Notes on a minibinder for a phosphoribosyltransferase domain

The target was a phosphoribosyltransferase domain-containing protein from Hymenobacter, shown here as a sequence that may be one domain of it: MTAILSDRLSAAFRLTDRLWHLRGDDALLMAVDRGGVPIGSVLARLLGFPLEFLSETEDRIGELPEENAEVAEPANVEDKPSARMGQTLIVVDDGTAAETRLAAALRIARSRQPALLVLALPAALPATTARLRTMADAVIYLQSPPHAKAVEECYEKLPPVTDAEVAEAMRAANP
The starting binder was an 80-residue minibinder: MIEELAEKLVKGELTPEEEKKLKELAYERGKEAREADDEEKIFEWKAILYAILSPAEEQEKLKQFKNWDEFLNYFRKTIR

Computed backbone of the complex, before any changes:
């Protein structure tokens, strides 16, 4: 009952159906960690959205200085006047990223003033979805088993993602 | 016509124009399948899109299948 996702490809393929209604939107997928990149890449290809990899730009997620909006935002906020274009931001991960990293990614995405902010995780622990629900407009997941102690238990296969695989997946998502 | 393009995809014989055509058809027919709530066709059109949009070396692996139906049956078991 616990491990019903075969791998990241299967997870992404199934997750596409939960996000299909967004197709046609001005949207951007934002992968949080390395494990989110293969998932984001499949979603980008099937939904027709570009993909950004947040962790590649170091510091941005785990290092977001705590100054939410008040300190560093003058240039960023001013440099996003078109944030009111109704862009939809879809933050994705395989679910294994630390909750604090997921929260930081959501704060980064929110600072771009999207019309809609979605967190999409194929698997998530119930406590994680509960805590992050207030930070996004929607939290979408395929599995949230109450007995799992780690998200990895929801996958039959979840191998480490190599640098080469990240580069290839990003190229496939943004040809 | 669509069956012909899918077979060319498996054989690695699509031209860029045929690939663009197949992609457009897959989106159109996928929309029709979703409106009809036809889960089997929805999966098939997603599989076509995934295959077309895969990198060349992943597309090369399609050649191990005899035809599109053989790939689709394999893929359906894999994604579950």
């Amino acid at each position: 009952m616990t491990a019903i996702l075969s791998d990241r490809l299967s997870a992404a393929f199934r997750l596409t159906d939960r996000l299909w209604h967004l197709r046609g939107d001005d949207a951007l997928l934002m992968a949080v960690d390395r494990g989110g990149v293969p998932i984001g890449s499949v979603l980008a290809r099937l939904l027709g959205f570009p993909l950004e990899f947040l962790s590649e730009t170091e510091d941005r997620i785990g290092e977001l200085p705590e100054e939410n909006a008040e300190v560093a935002e003058p240039a960023n906020v001013e440099d996003k006047p078109s944030a009111r274009m109704g862009q939809t931001l879809i933050v994705v991960d395989d679910g294994t990223a630390a909750e604090t990293r997921l929260a930081a990614a959501l704060r980064i995405a929110r600072s771009r003033q999207p019309a809609l902010l979605v967190l999409a995780l194929p698997a998530a622990l119930p406590a994680t979805t509960a805590r992050l629900r207030t930070m996004a407009d929607a939290v979408i997941y395929l599995q949230s088993p109450p007995h799992a102690k780690a998200v990895e238990e929801c996958y039959e296969k979840l191998p480490p993602v190599t640098d080469a695989e990240v580069a290839e997946a990003m190229r496939a998502a943004n040809p | 016509m669509i069956e012909e393009l899918a077979e060319k995809l498996v054989k690695g014989e699509l031209t860029p124009e045929e690939e663009k055509k197949l992609k457009e058809l897959a989106y159109e027919r996928g929309k029709e399948a979703r409106e009809a709530d036809d889960e089997e066709k929805i999966f098939e059109w997603k599989a076509i899109l995934y295959a077309i949009l895969s990198p060349a070396e992943e597309q090369e692996k399609l050649k191990q299948f005899k035809n599109w139906d053989e790939f689709l049956n394999y893929f359906r078991k894999t994604i579950r």

The modelled site lay mostly on target helices, with Leu9, Ser10, Phe13, Asp17 and Trp20 along one stretch, Val42, Arg45 and Leu46 on another, and Glu168 and Ala172 at one edge. Target Arg23 and Glu156 sat in loops. In the starting design, binder helix 2 placed Tyr27 against target Arg23 and Arg34 against target Asp17 and Trp20. Binder helix 3 carried Phe43, Lys46, Tyr50 and Leu53, which covered target Phe13, Asp17, Leu9, Val42 and Arg45 between them. Binder Phe75 and Ile79, near the C-terminus, added greasy contacts to target Leu9 and Phe13. Binder Glu57 and Glu58 sat close to target Glu168, negative against negative.

Every structure and every outcome below was computed, and no experiment stands behind any of them. Each step was compared with the best design so far.

Step 1. Mutations Y50L and R80M were made together, and the variant was predicted to bind worse. Binder Tyr50, in helix 3, had packed on target Leu9, Phe13 and Val42; Leu50 kept only Phe13. Binder Arg80, at the C-terminal end, had made slight contact with target Ile4 and Ser6, and Met80 made none that lasted. A new hydrogen bond from binder Lys46 to target Thr16 did not make up the difference. Leucine is smaller than tyrosine and has no ring, which may be why it covered less of this patch. The starting design remained the best design so far.

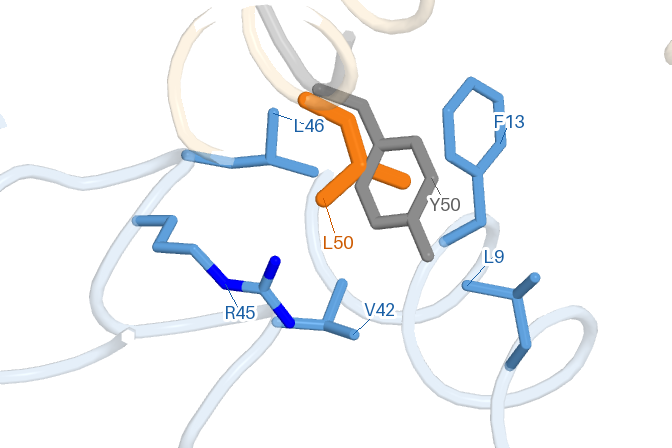
Close-up of Y50L with the old side chain in gray, the new one in orange and target residues Leu9, Phe13, Val42, Arg45 and Leu46 in blue. These views use one predicted model apiece and draw its polar contacts as dashes; the text counts only contacts that most of the models share.

Step 2. Mutations P55L and I79L, both in binder loops, underperformed in silico by a wide margin. Pro55 had packed on target Ala172, and Ile79 on target Leu9, Ser10 and Phe13. The variant could not be placed on the target with confidence, so its new contacts could not be read. Both replacements were still greasy, and the contacts do not explain so large a drop. Neither mutation was kept.

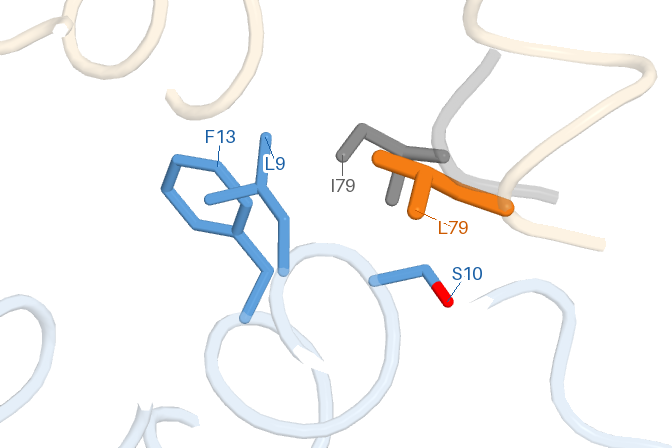
Close-up of I79L beside target residues Leu9, Ser10 and Phe13.

Step 3. With mutations K46T and E57L, predicted affinity decreased sharply. Binder Lys46, in helix 3, had formed a salt bridge with target Asp17 and a hydrogen bond to the backbone of target Phe13. Glu57, in helix 4, had sat near target Glu168, a like charge that leucine would remove. The model gave no trustworthy pose for the pair. Threonine is short and uncharged, so losing the partner for Asp17 probably hurt, though the two mutations were not separated. The starting design still stood.

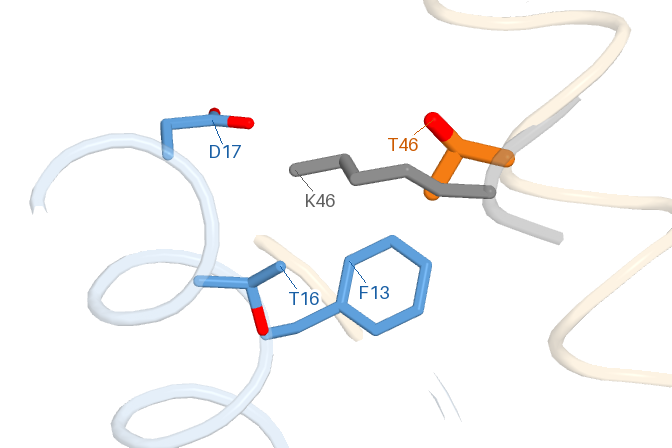
Close-up of K46T, laid onto the earlier design's pose, with target residues Phe13, Thr16 and Asp17.

Step 4. Mutations Y27E, A47I and Y50S were combined, and the modelled interface deteriorated badly. Tyr27 had packed on target Arg23, Ala47 had grazed target Phe13, and Tyr50 had covered target Leu9, Phe13 and Val42. No reliable placement came out of the modelling. Serine is small and polar, a poor substitute for a large ring on a greasy patch, which may account for part of the loss. The variant was set aside.

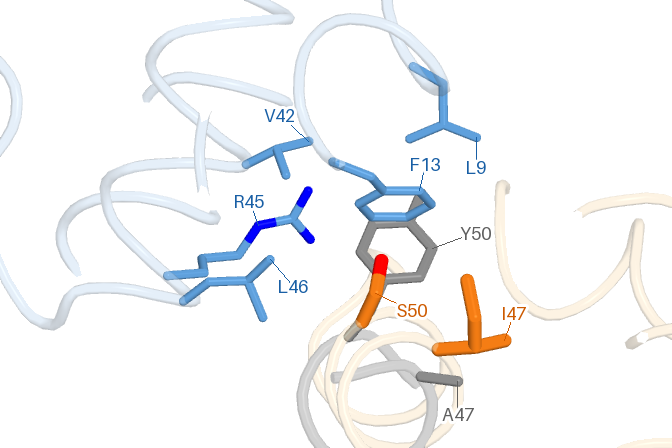
Close-up of Y50S and A47I near target residues Leu9, Phe13, Val42, Arg45 and Leu46.

Step 5. Mutations K46R, Y50I and T78I had a strongly negative predicted effect. Lys46 had held target Asp17 and Phe13, Tyr50 had packed on Leu9, Phe13 and Val42, and Thr78 had used its backbone to hydrogen-bond target Ser10. The variant's pose was again too uncertain to read. Arginine keeps the positive charge of lysine, so charge loss cannot be the explanation here; losing the aromatic ring at position 50 is a likelier contributor. The best design so far was unchanged.

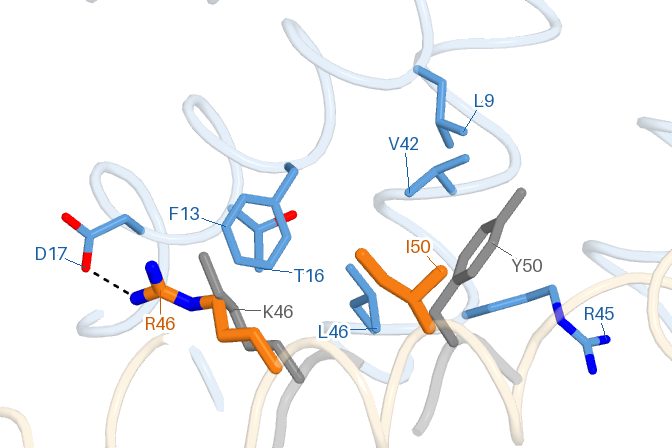
Close-up of K46R and Y50I with target residues Leu9, Phe13, Thr16, Asp17, Val42, Arg45 and Leu46.

Step 6. Mutations R34L, K46N and L53P were predicted to bind far worse. In helix 2, Arg34 had formed a salt bridge with target Asp17 and packed on target Trp20; in helix 3, Lys46 had also paired with Asp17, and Leu53 had lain against target Arg45. The model could not settle on a pose. Two positive charges facing Asp17 were removed at once, a plausible cause, but proline also tends to disturb a helix, and the step cannot tell these apart. Nothing was carried forward.

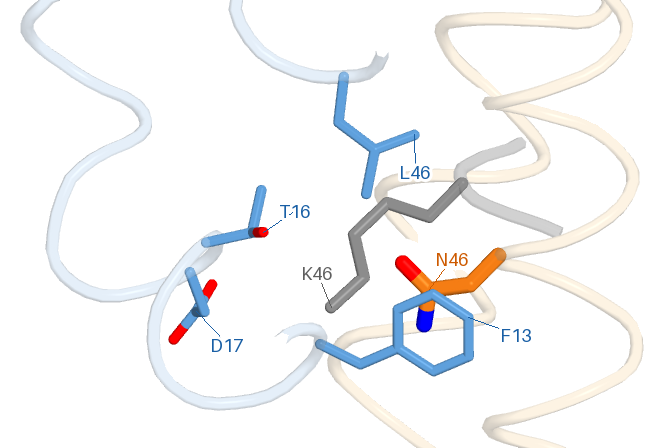
Close-up of K46N facing target residues Phe13, Thr16, Asp17 and Leu46.

Step 7. Mutations I42T and F75Y left the variant far behind the best design so far in silico. Position 42, in helix 3, only brushed target Asp17 before and after. Phe75, in helix 5, had packed on target Leu9 and Phe13, while Tyr75 held no steady contact with the target. Tyr50 gained packing on target Arg45 and Arg80 gained a hydrogen bond to target Ser6, without rescuing the prediction. The added hydroxyl may have suited this greasy pocket poorly. The starting design was retained.

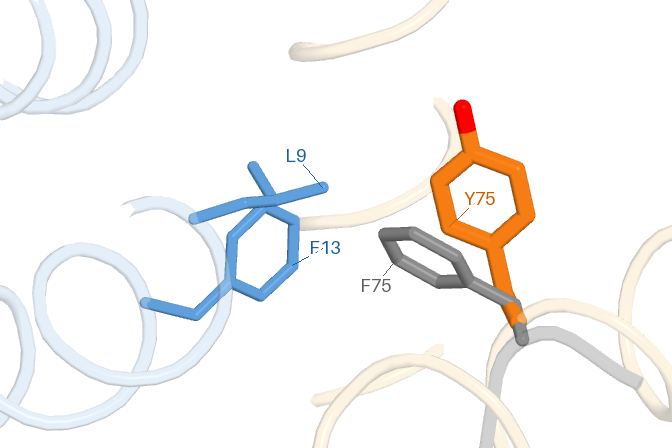
Close-up of F75Y with target residues Leu9 and Phe13.

Step 8. Mutations K31T and E57H improved the modelled interface, and both were carried forward. Lys31, in helix 2, had made no steady contact; Thr31 hydrogen-bonded target Trp20. In helix 4, Glu57 had crowded target Glu168 with a like charge, whereas His57 packed on Glu168 and hydrogen-bonded it. Tyr27 also gained hydrogen bonds to the backbones of target Arg45 and Leu46. Swapping a repelled acid for a side chain that can bond with Glu168 probably helped, although the share of each mutation is unknown.

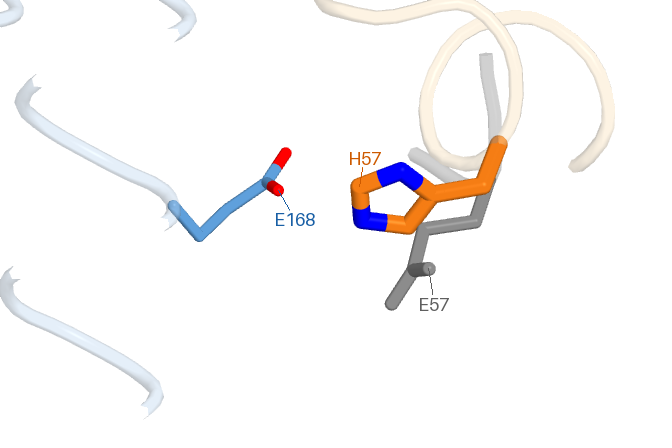
Close-up of E57H beside target residue Glu168.

Step 9. Mutations R34Y and I79V outperformed the best design so far in silico and became part of it. Arg34 had paired with target Asp17 and packed on target Trp20. Tyr34 gave up the salt bridge but hydrogen-bonded Asp17 and packed on both residues. Val79 kept the contacts of Ile79 with target Leu9, Ser10 and Phe13. Tyr50 gained packing on target Arg45, while the backbone bond from Thr78 to target Ser10 was lost. An aromatic ring beside Trp20, with a hydroxyl for Asp17, is a reasonable explanation, but the pair was tested together.

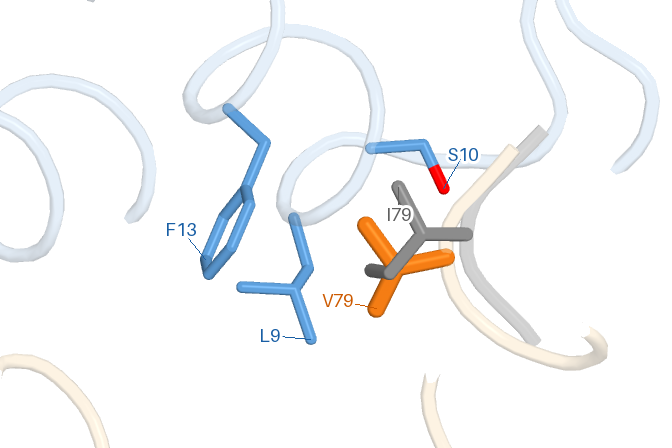
Close-up of I79V with target residues Leu9, Ser10 and Phe13.

Step 10. Mutations G30L, T31K and A51V raised predicted affinity, and all three were kept. Gly30, in helix 2, had barely met target Trp20, and Leu30 packed on it. Position 31 returned to its original lysine, giving up the threonine's hydrogen bond to Trp20 for a glancing contact. Position 51, in helix 3, had no steady target contact either way. Ser54 gained a hydrogen bond to target Arg45, and Glu58 again came close to target Glu168. The extra greasy surface against Trp20 may have outweighed the lost bond.

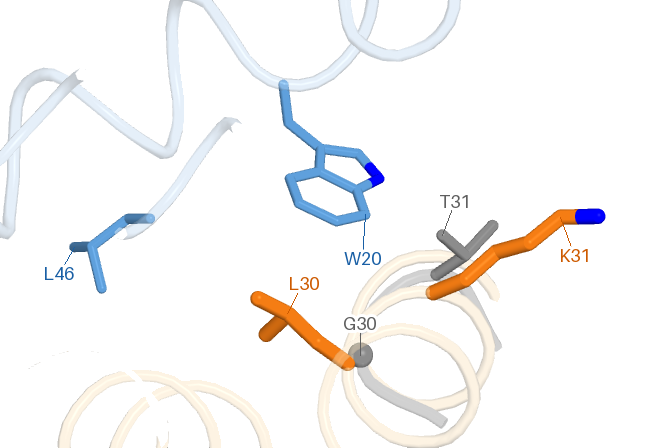
Close-up of G30L and T31K near target residues Trp20 and Leu46.

Step 11. Mutations L30V and L53V had a negative predicted effect. Val30 still packed on target Trp20, and Val53 still packed on target Arg45. Around them, Tyr34 lost its packing on target Asp17 and Lys46 lost its hydrogen bond to the backbone of target Phe13, while Tyr27 gained packing on Trp20. Valine is shorter than leucine, so both spots may have been filled less fully. The design from step 10 stayed in place.

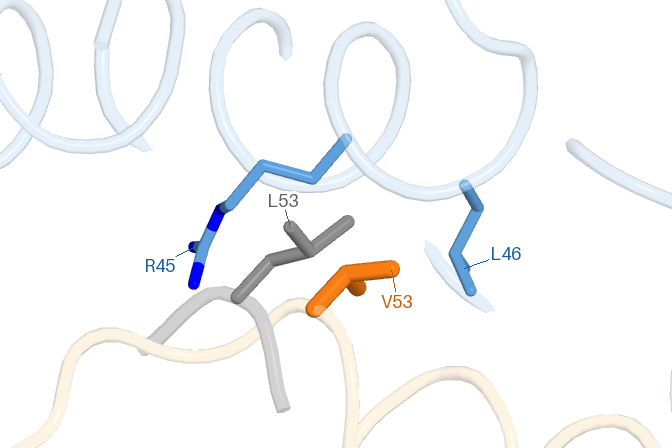
Close-up of L53V with target residues Arg45 and Leu46.

Step 12. Mutations I42K and S54G left the prediction about level with the best design so far, and neither was adopted. Lys42 merely grazed target Asp17, as Ile42 had. Gly54, in a loop, lost the serine's hydrogen bond to target Arg45, but the backbone of Tyr50 gained one to the same residue. Pro55 lost its packing on target Ala172, and Glu58 no longer crowded target Glu168. These gains and losses may roughly have cancelled.

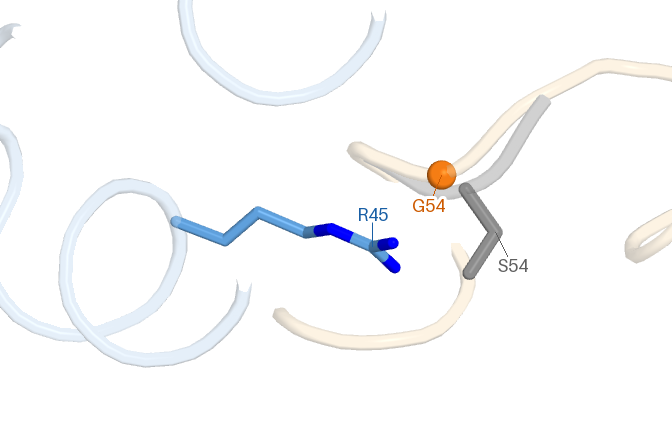
Close-up of S54G beside target residue Arg45.

Step 13. Mutations Y34R and H57E restored two of the original residues, and the variant was predicted to bind far worse. Arg34 regained its salt bridge with target Asp17 and still packed on target Trp20. Glu57 lost both the packing and the hydrogen bond that His57 had made with target Glu168. Lys46 also lost packing on target Thr16 and Leu46. Putting an acid back near Glu168 probably contributed, but the step does not separate it from the change at position 34. Tyr34 and His57 were retained.

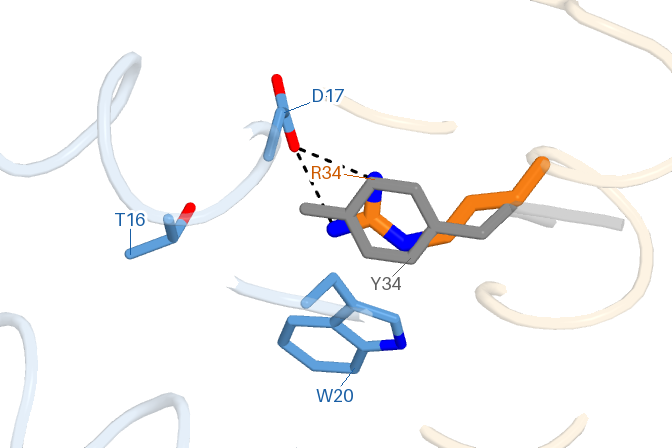
Close-up of Y34R with target residues Thr16, Asp17 and Trp20.

Step 14. Mutations Y50F, L53A and F75H caused a large drop in predicted affinity. Phe50 packed on the same target residues as Tyr50 (Leu9, Phe13, Val42 and Arg45), and Ala53 still touched Arg45. His75, however, held no steady contact where Phe75 had packed on Leu9 and Phe13. A new salt bridge from Glu58 to Arg45 was not enough to compensate. Histidine is more polar than phenylalanine, which may explain the lost contact in this greasy spot. The variant was dropped.

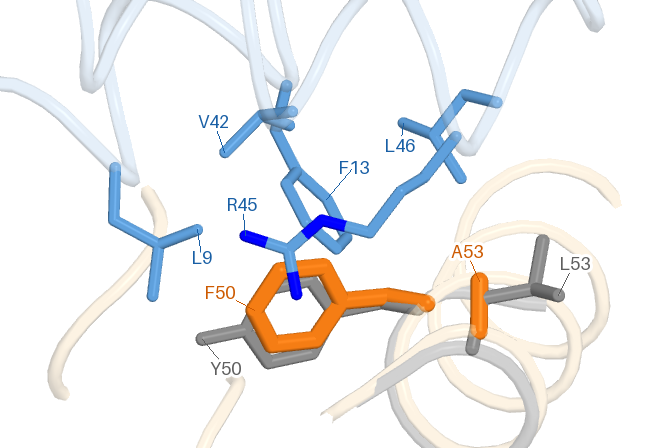
Close-up of Y50F and L53A near target residues Leu9, Phe13, Val42, Arg45 and Leu46.

Step 15. Mutations K31R and S54G produced essentially no change in the prediction, and the best design so far was kept. Arg31 only skimmed target Trp20, as Lys31 had. Gly54 again lost the hydrogen bond to target Arg45, while Tyr50's backbone and Glu58 each gained a polar contact with that residue. Pro55 again lost its packing on Ala172. The new contacts to Arg45 may have offset what the serine gave up.

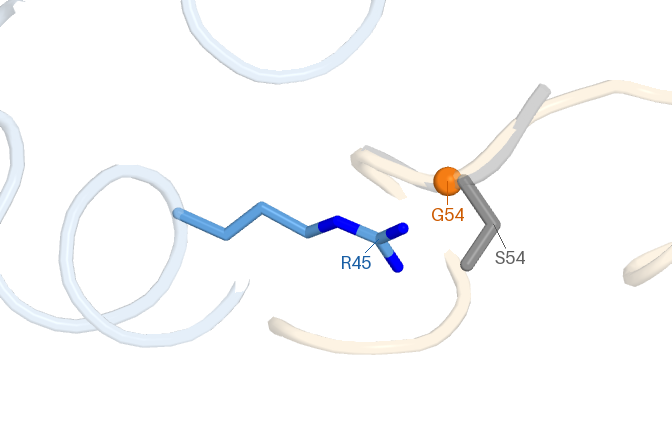
Close-up of S54G with target residue Arg45.

The overall best was the design from step 10, predicted to bind far better than the start and modelled with a confident interface. It differed from the start by G30L, R34Y, A51V, E57H and I79V: MIEELAEKLVKGELTPEEEKKLKELAYERLKEAYEADDEEKIFEWKAILYVILSPAHEQEKLKQFKNWDEFLNYFRKTVR

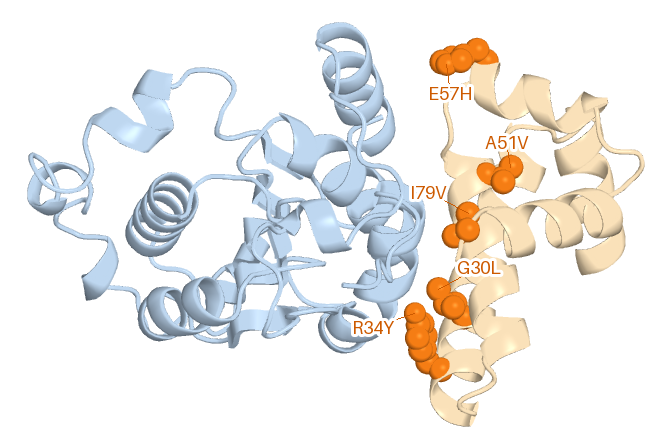
The whole final complex, with the target in pale blue, the binder in pale orange and the side chains that differ from the start as orange spheres.

What this target wants, as far as the predictions go, is a greasy, partly aromatic face with a few well-placed polar groups. No mutation was tested alone, so each lesson is provisional. The centre is target Leu9 and Phe13, where the predictions favored Phe75 and Tyr50 on the binder. Tyrosine or histidine at 75 lost steady contact, and every variant that replaced Tyr50 fell behind, though phenylalanine there kept the same packing and came with other changes. At position 79, valine served well, while leucine appeared only in a poor pair.

Near target Asp17 and Trp20, the predictions favored Tyr34, which meets both, and leucine at 30, with valine there part of a weaker variant. Lys46 is best kept: threonine, arginine and asparagine all appeared in much weaker variants, so a positive charge alone may not be enough. Leu53, against target Arg45, also looks worth keeping, since proline, alanine and valine all came with losses. Serine 54 seems replaceable by glycine, and position 31 tolerated lysine or arginine.

At target Glu168, the predictions favored His57, which can hydrogen-bond the acid, over a glutamate that brings a like charge. The things to avoid are acids facing Glu168, polar replacements on the Leu9 and Phe13 patch, and the loss of Lys46 beside Asp17.